# Shaping a minibinder for RsfS

A tryptophan presents its broad indole ring from a loop of ribosomal silencing factor RsfS, here from Chloroflexota. The surrounding site combines aromatic side chains with polar loop residues, and a 74-residue minibinder meets it with its second helix and third strand.

Target sequence: METAEIARKIVNAALNKQASDILLLDLRDVCSFTDYFVICNGESERQLQAICDEVDNMLAKERISPRRQQGSISSGWVILDLGNIIVHIFAPQQREFYALEDMWDKGSTVVKIL

Starting binder: MTMDEVIEKVLEAIAEAGYDADKAKPKLEILKYLMGAGDGEKVKSYSYEIKDDILSLTVELESGKTTSPDINLN

All structures and binding effects here are computed, and only experiments could confirm them. Each trial mutates the parent, the best binder so far, and its mutations are kept only if they improve on it.

## Trial 1

Problem: What do Lys27Ser and Tyr33Phe do in the binder's second helix?

Solution: They are predicted to destabilize the complex greatly. Ser27 still touches target Met103 but loses lysine's contact with Phe97. Phe33 retains tyrosine's contacts with target Arg68, Gln70 and Ile79, so lost reach at 27 is a plausible cause, though the missing hydroxyl may also matter. A new backbone hydrogen bond from binder Ser68 to target Val30 does not compensate.

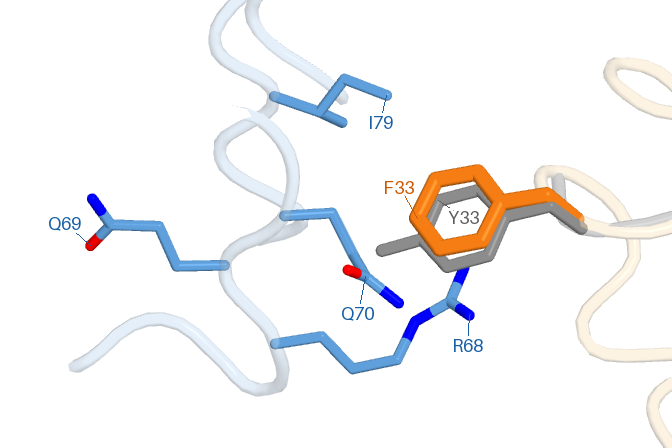
Tyr33Phe beside target Arg68, Gln70 and Ile79, with the old side chain gray, the new one orange and target residues blue. These views use one predicted model apiece and draw its polar contacts as dashes; a bond that most other predictions lack is treated as absent in the text.

## Trial 2

Problem: How does the binder take Lys25Arg in the helix and Asn72Pro in the strand?

Solution: The pair is predicted to be very harmful. Neither original residue holds a steady target contact, yet the variant cannot be placed reliably. Contacts do not explain this; proline, lacking an amide hydrogen, may disturb the strand.

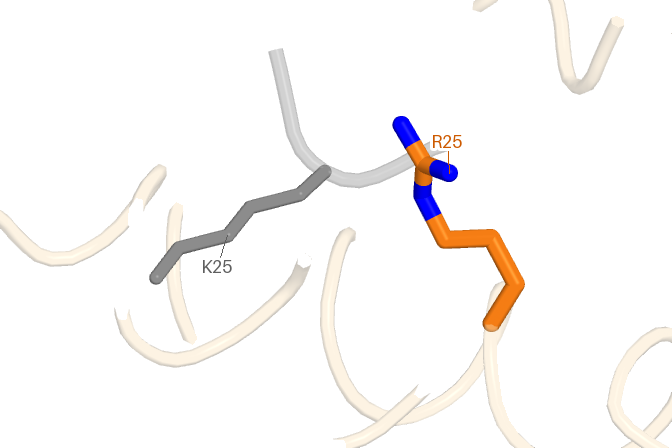
Lys25Arg overlaid on the parent's pose, with no target residue near enough to draw.

## Trial 3

Problem: What follows from the strand mutations Thr66Glu and Pro69Arg?

Solution: They are predicted to destabilize the complex severely, leaving its arrangement uncertain. In the parent, Thr66 hydrogen-bonds to target Ser32, and Pro69 rests against target Met103 and Trp104. A long, charged arginine probably suits that nonpolar patch poorly, although glutamate could share the blame.

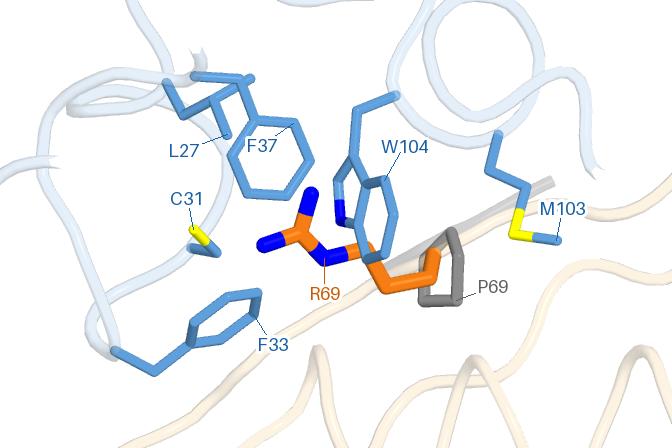
Pro69Arg overlaid on the parent's pose, near target Phe33, Met103 and Trp104.

## Trial 4

Problem: What happens when Tyr33Phe in the helix accompanies Thr67Arg in the strand?

Solution: The combination is predicted to be very harmful, and no dependable binding mode emerges. The parent's Thr67 nestles against target Cys31 and Phe33 while hydrogen-bonding to Trp104. Arginine may be too large there, but Tyr33Phe has not been shown to be harmless.

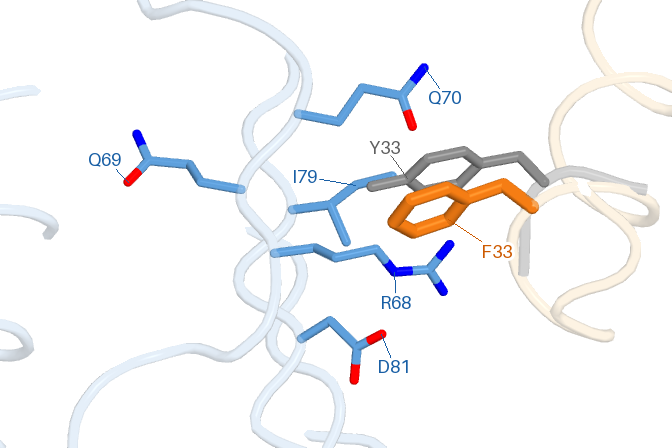
Tyr33Phe with target Arg68, Gln70, Ile79 and Asp81.

## Trial 5

Problem: What is the effect of Met35Ala in the helix with Lys65Phe in the strand?

Solution: Together they are predicted to destabilize the complex greatly. Alanine gives up methionine's contact with target Phe33, which the new Phe65 meets more fully than lysine does. Binder Gly64 gains a hydrogen bond to target Ser32, but binder Leu34 loses target Ile86. Covering the target's ring from the strand may be a poor substitute for covering it from the helix.

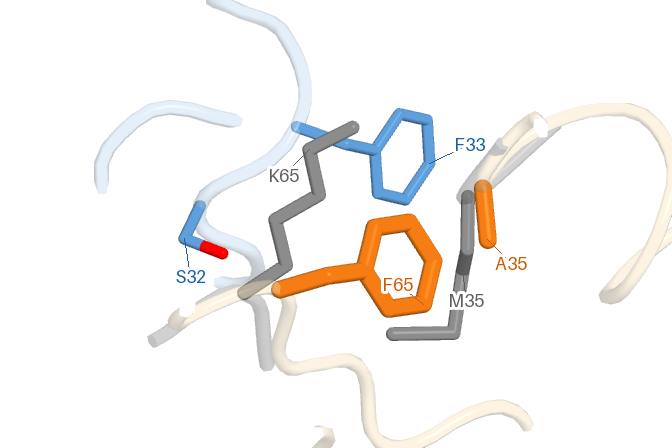
Lys65Phe and Met35Ala beside target Ser32 and Phe33.

## Trial 6

Problem: How do the conservative helix mutations Lys27Arg and Ile30Val fare?

Solution: They are predicted to be very harmful. Arg27 hydrogen-bonds to the backbone of target Phe97 but loses lysine's packing against Phe97 and Met103. Val30 still meets target Trp77 and Tyr98, with one carbon fewer. Thinner nonpolar packing may outweigh the new bond.

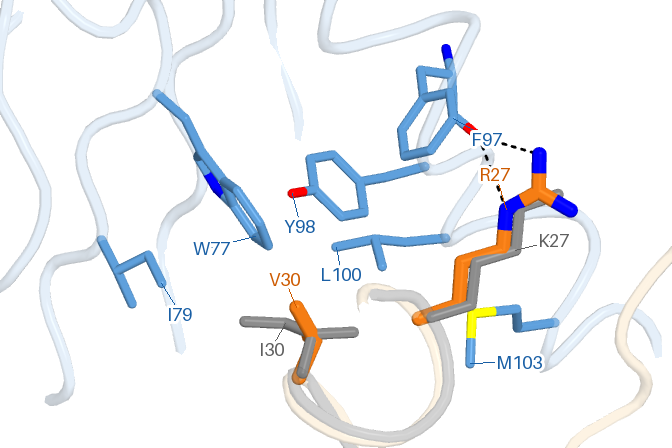
Ile30Val and Lys27Arg among target Trp77, Phe97, Tyr98 and Met103.

## Trial 7

Problem: What comes of placing Lys27Leu and Tyr33His in the helix?

Solution: The pair is predicted to destabilize the complex. Leu27 keeps target Met103 and trades Phe97 for Trp77 and Tyr98. His33 hydrogen-bonds to target Arg68 and Gln70 but, unlike tyrosine, misses Ile79. Neighboring contacts shift, and binder Leu34 loses target Trp104, suggesting that the helix sits less well.

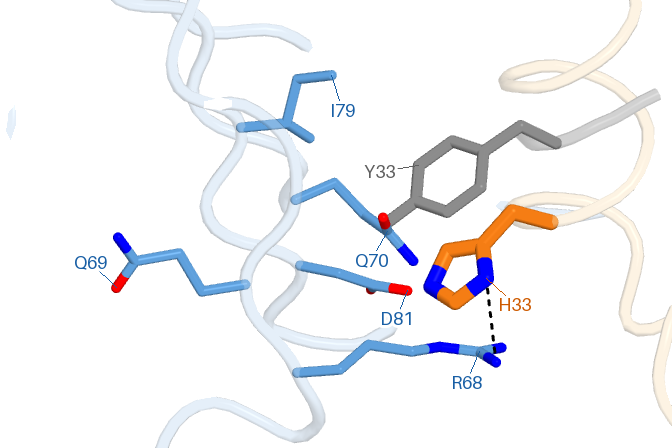
Tyr33His near target Arg68, Gln70 and Ile79.

## Trial 8

Problem: What do Ile30Asp and Met35Ile do to the helix's contact face?

Solution: They are predicted to be severely harmful, and the binder finds no convincing position. The parent's Ile30 lies against target Trp77 and Tyr98, where burying a carboxylate would probably be costly. Replacing Met35, which touches target Phe33, with a branched residue may add to the damage.

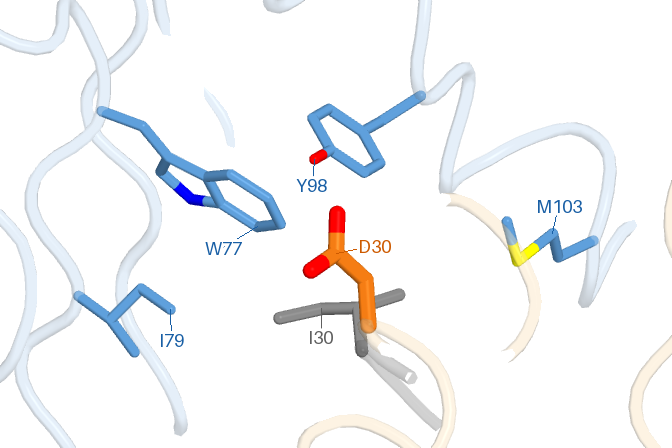
Ile30Asp overlaid on the parent's pose, among target Trp77, Ile79, Tyr98 and Met103.

## Trial 9

Problem: How does the strand respond to Ser68Glu and Pro69Val?

Solution: These mutations are predicted to stabilize the complex greatly, and the variant becomes the parent. Where serine only grazes the target, Glu68 forms a backbone hydrogen bond with target Val30. Val69 keeps proline's contact with target Trp104 but releases Met103. In the helix, Pro26 and Lys27 gain target Tyr98, and Lys27 bonds to the Phe97 backbone.

Valine favors strands and may seat the whole binder better, though neither mutation is tested alone. The Val30 bond is insufficient by itself, since it also appears in trials 1 and 6.

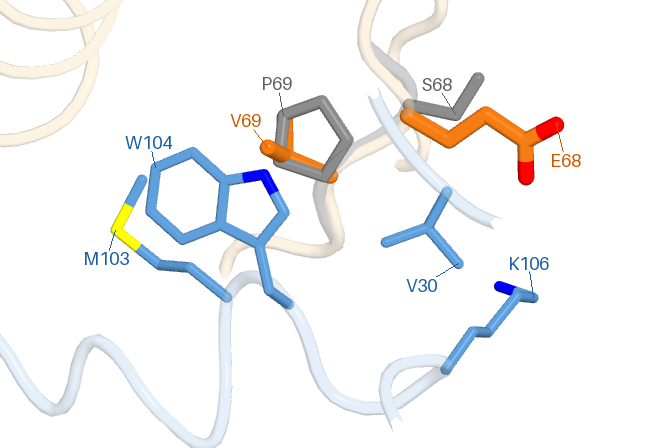
Ser68Glu and Pro69Val with target Val30, Met103, Trp104 and Lys106.

## Trial 10

Problem: What results from adding bulk through Leu34Trp in the helix and Val69Ile in the strand?

Solution: The pair is predicted to be very harmful. Like leucine, Trp34 touches target Phe33, Ile86 and His88, but it exchanges Trp104 for Ile79. Ile69 adds target Met103, while binder Pro26 and Lys27 lose aromatic contacts. The large indole may push the helix out of place.

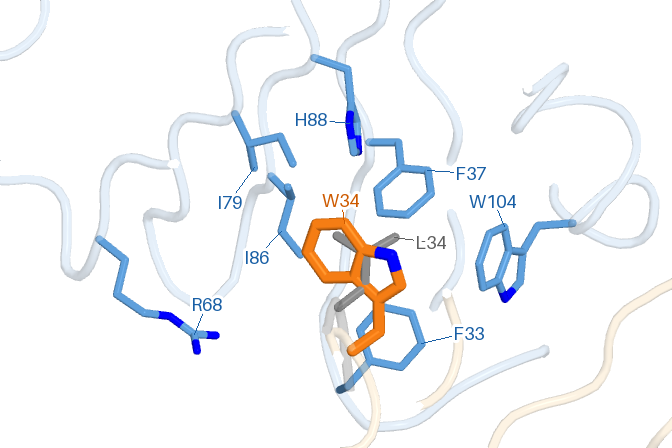
Leu34Trp among target Phe33, Ile79, Ile86, His88 and Trp104.

## Trial 11

Problem: What do the adjacent strand mutations Lys65Val and Thr66Asn bring?

Solution: They are predicted to be helpful, and both are carried into the next parent. Val65, like lysine, only brushes target Ser32 and Phe33. Asn66 preserves the backbone hydrogen bonds to target Ser32 while losing threonine's side-chain bond. The contacts do not account for the gain; valine's preference for strands is one possibility.

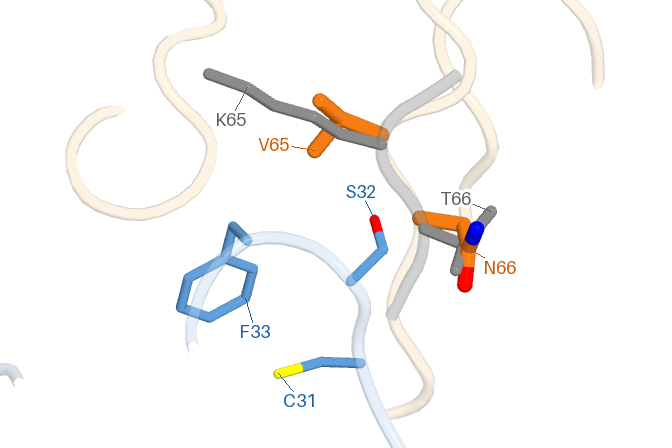
Thr66Asn and Lys65Val beside target Cys31, Ser32 and Phe33.

## Trial 12

Problem: How does the binder fare with Leu31Ala in the helix and Ile71Thr in the strand?

Solution: The pair is predicted to destabilize the complex markedly. Ala31 still touches target Trp104 but offers less surface, and Thr71 retains little of isoleucine's contact with target Met103. Both mutations strip nonpolar cover from the same loop, which likely explains the loss.

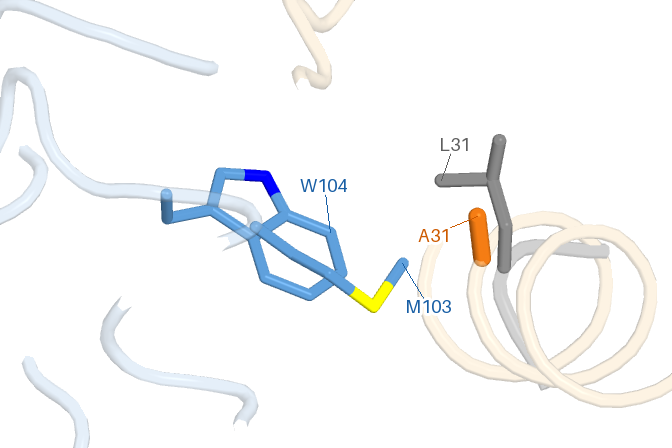
Leu31Ala next to target Met103 and Trp104.

## Trial 13

Problem: What changes with Lys23Leu in the helix and Thr67Leu in the strand?

Solution: They are predicted to be very harmful. Position 23 remains marginal, just reaching target Phe97. Leu67 keeps target Phe33 but loses Cys31 and the hydrogen bond to Trp104, and the helix loses contacts with target Tyr98. Threonine's small size and hydroxyl appear hard to replace.

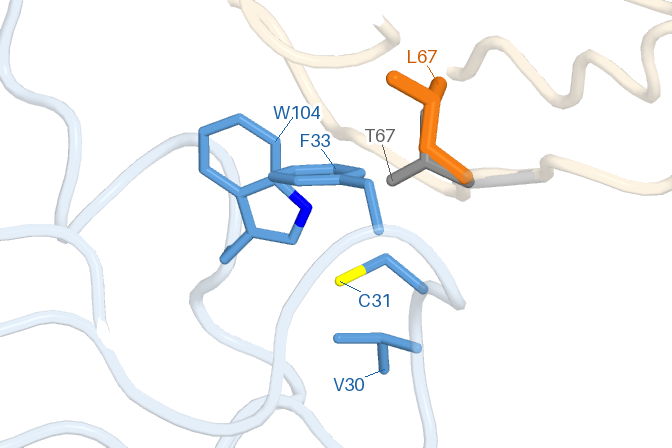
Thr67Leu with target Cys31, Phe33 and Trp104.

## Trial 14

Problem: What is the effect of Leu34Val in the helix and Gly36Leu in the following loop?

Solution: The two are predicted to destabilize the complex. The shorter Val34 retains target Phe33, Ile86 and Trp104 but misses His88. Leu36 leans on target Arg68, which glycine hardly reaches, while binder Met35 loses target Phe33. Extra contact at the edge apparently cannot repay looser central packing.

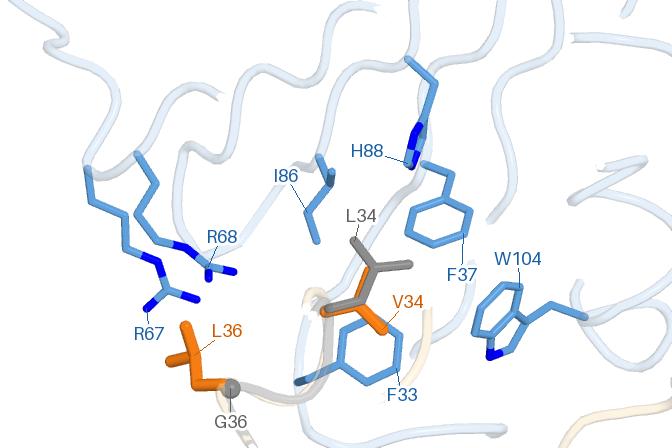
Leu34Val and Gly36Leu near target Phe33, Arg68, Ile86, His88 and Trp104.

## Trial 15

Problem: What do Asn66Tyr and Val69Ile do in the strand?

Solution: They are predicted to be harmless but offer no clear gain, so the parent stays. Tyr66 maintains the backbone bonds to target Ser32 and adds packing against Cys31 and Ser32. Ile69 touches target Met103 as well as Trp104. This tolerance points to Leu34Trp as the likelier problem in trial 10.

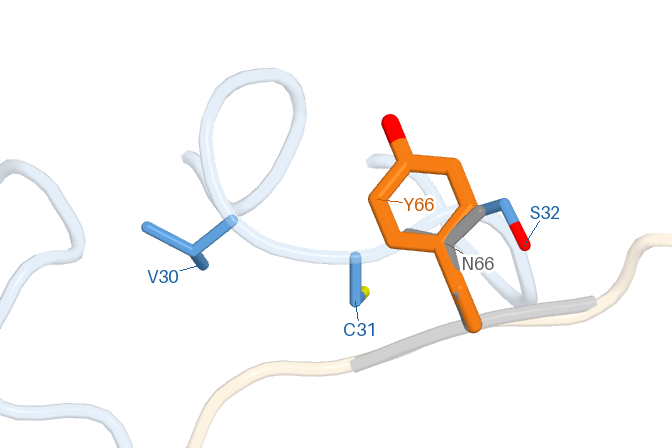
Asn66Tyr beside target Val30, Cys31 and Ser32.

## Trial 16

Problem: How does Leu31Val in the helix combine with Thr67Tyr in the strand?

Solution: The combination is predicted to destabilize the complex greatly. Val31 only skims target Trp104, against which leucine sits firmly. Tyr67 keeps target Phe33 but loses Cys31 and the bond to Trp104. Both mutations loosen the hold on that tryptophan, and tyrosine's hydroxyl is probably too far out to replace threonine's.

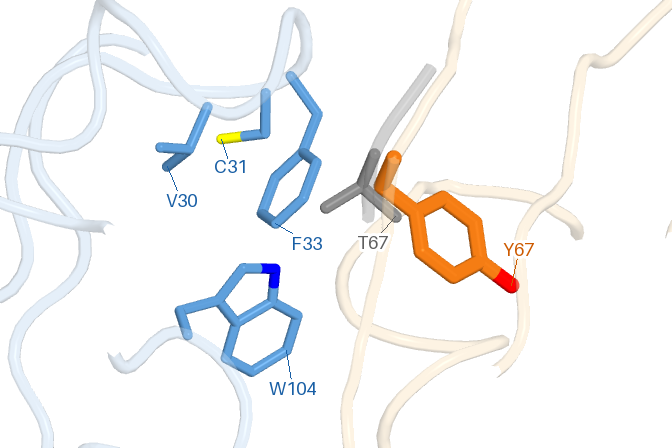
Thr67Tyr among target Cys31, Phe33 and Trp104.

## Trial 17

Problem: What follows from the helix mutations Tyr33Lys and Met35Leu?

Solution: They are predicted to be very harmful. Lys33 keeps only target Gln70, losing Ile79 and both the packing and backbone bond with Arg68. Leu35 still meets target Phe33. Removing a ring and putting a positive charge near the target's arginine seems the likelier cause.

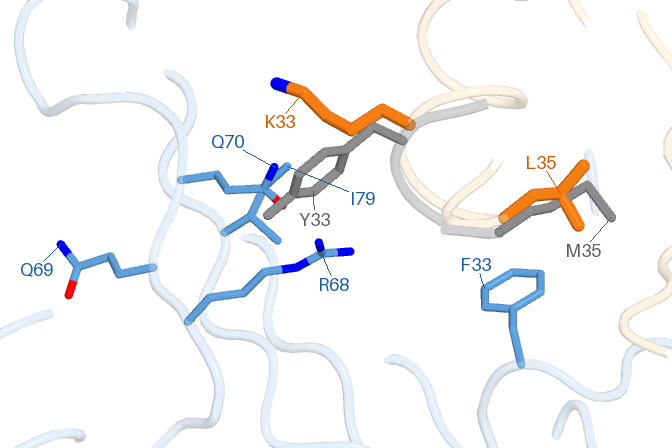
Tyr33Lys and Met35Leu with target Phe33, Arg68, Gln70 and Ile79.

## Trial 18

Problem: What happens when Lys27Ile in the helix joins Asn66Tyr in the strand?

Solution: The pair is predicted to destabilize the complex strongly. Ile27 touches target Tyr98 and Met103 but loses both packing and hydrogen bonding with Phe97. Tyr66 makes the same contacts as in trial 15, where it is tolerated, so the loss of lysine is the main suspect.

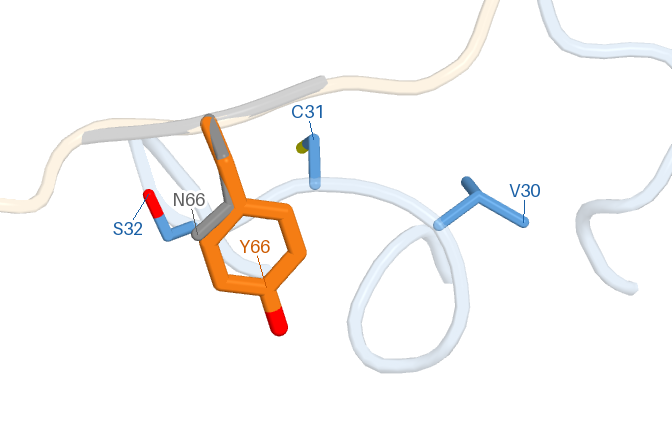
Asn66Tyr next to target Val30, Cys31 and Ser32.

## What the target wants

The best design comes from trial 11. It carries Lys65Val, Thr66Asn, Ser68Glu and Pro69Val, and is predicted to form a much more stable complex than the starting binder, with a confidently modelled interface.

Final binder: MTMDEVIEKVLEAIAEAGYDADKAKPKLEILKYLMGAGDGEKVKSYSYEIKDDILSLTVELESGVNTEVDINLN

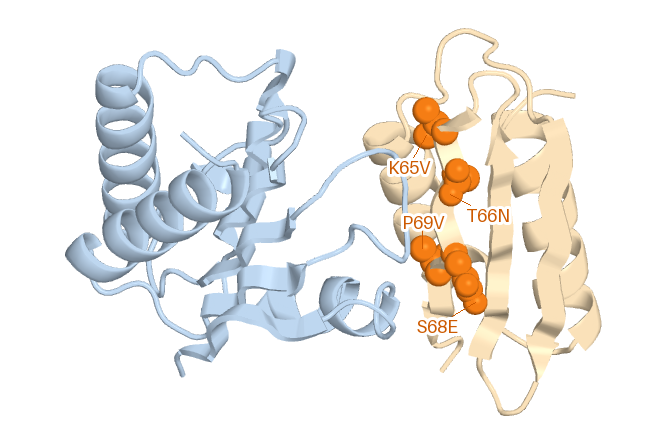
The final complex, with the target pale blue, the binder pale orange and the mutated side chains as orange spheres.

In the helix, the predictions favor well-fitted nonpolar residues: Ile30 against target Trp77 and Tyr98, Leu31 against Trp104, Leu34 among Phe33, Ile86, His88 and Trp104, and Met35 against Phe33. Binder Tyr33 spans target Arg68, Gln70 and Ile79. Binder Lys27 offers both a long chain for packing and an amine that can bond to target Phe97's backbone.

In the strand, they favor backbone hydrogen bonds from positions 66, 68 and 70 to target Ser32, Val30 and Met103. Between these, position 67 suits a small hydroxyl-bearing threonine and position 69 a branched nonpolar residue, while Ile71 covers target Met103. The acidic Glu68 and Asp70 form salt bridges with target Lys106 in the final model, and position 66 accepts varied side chains.

Because mutations come in pairs, individual preferences remain inferences. The predictions argue against shrinking the nonpolar contacts, burying charge at 30 or 69, enlarging 34 or 67, replacing Lys27 or Tyr33, and introducing proline into the strand.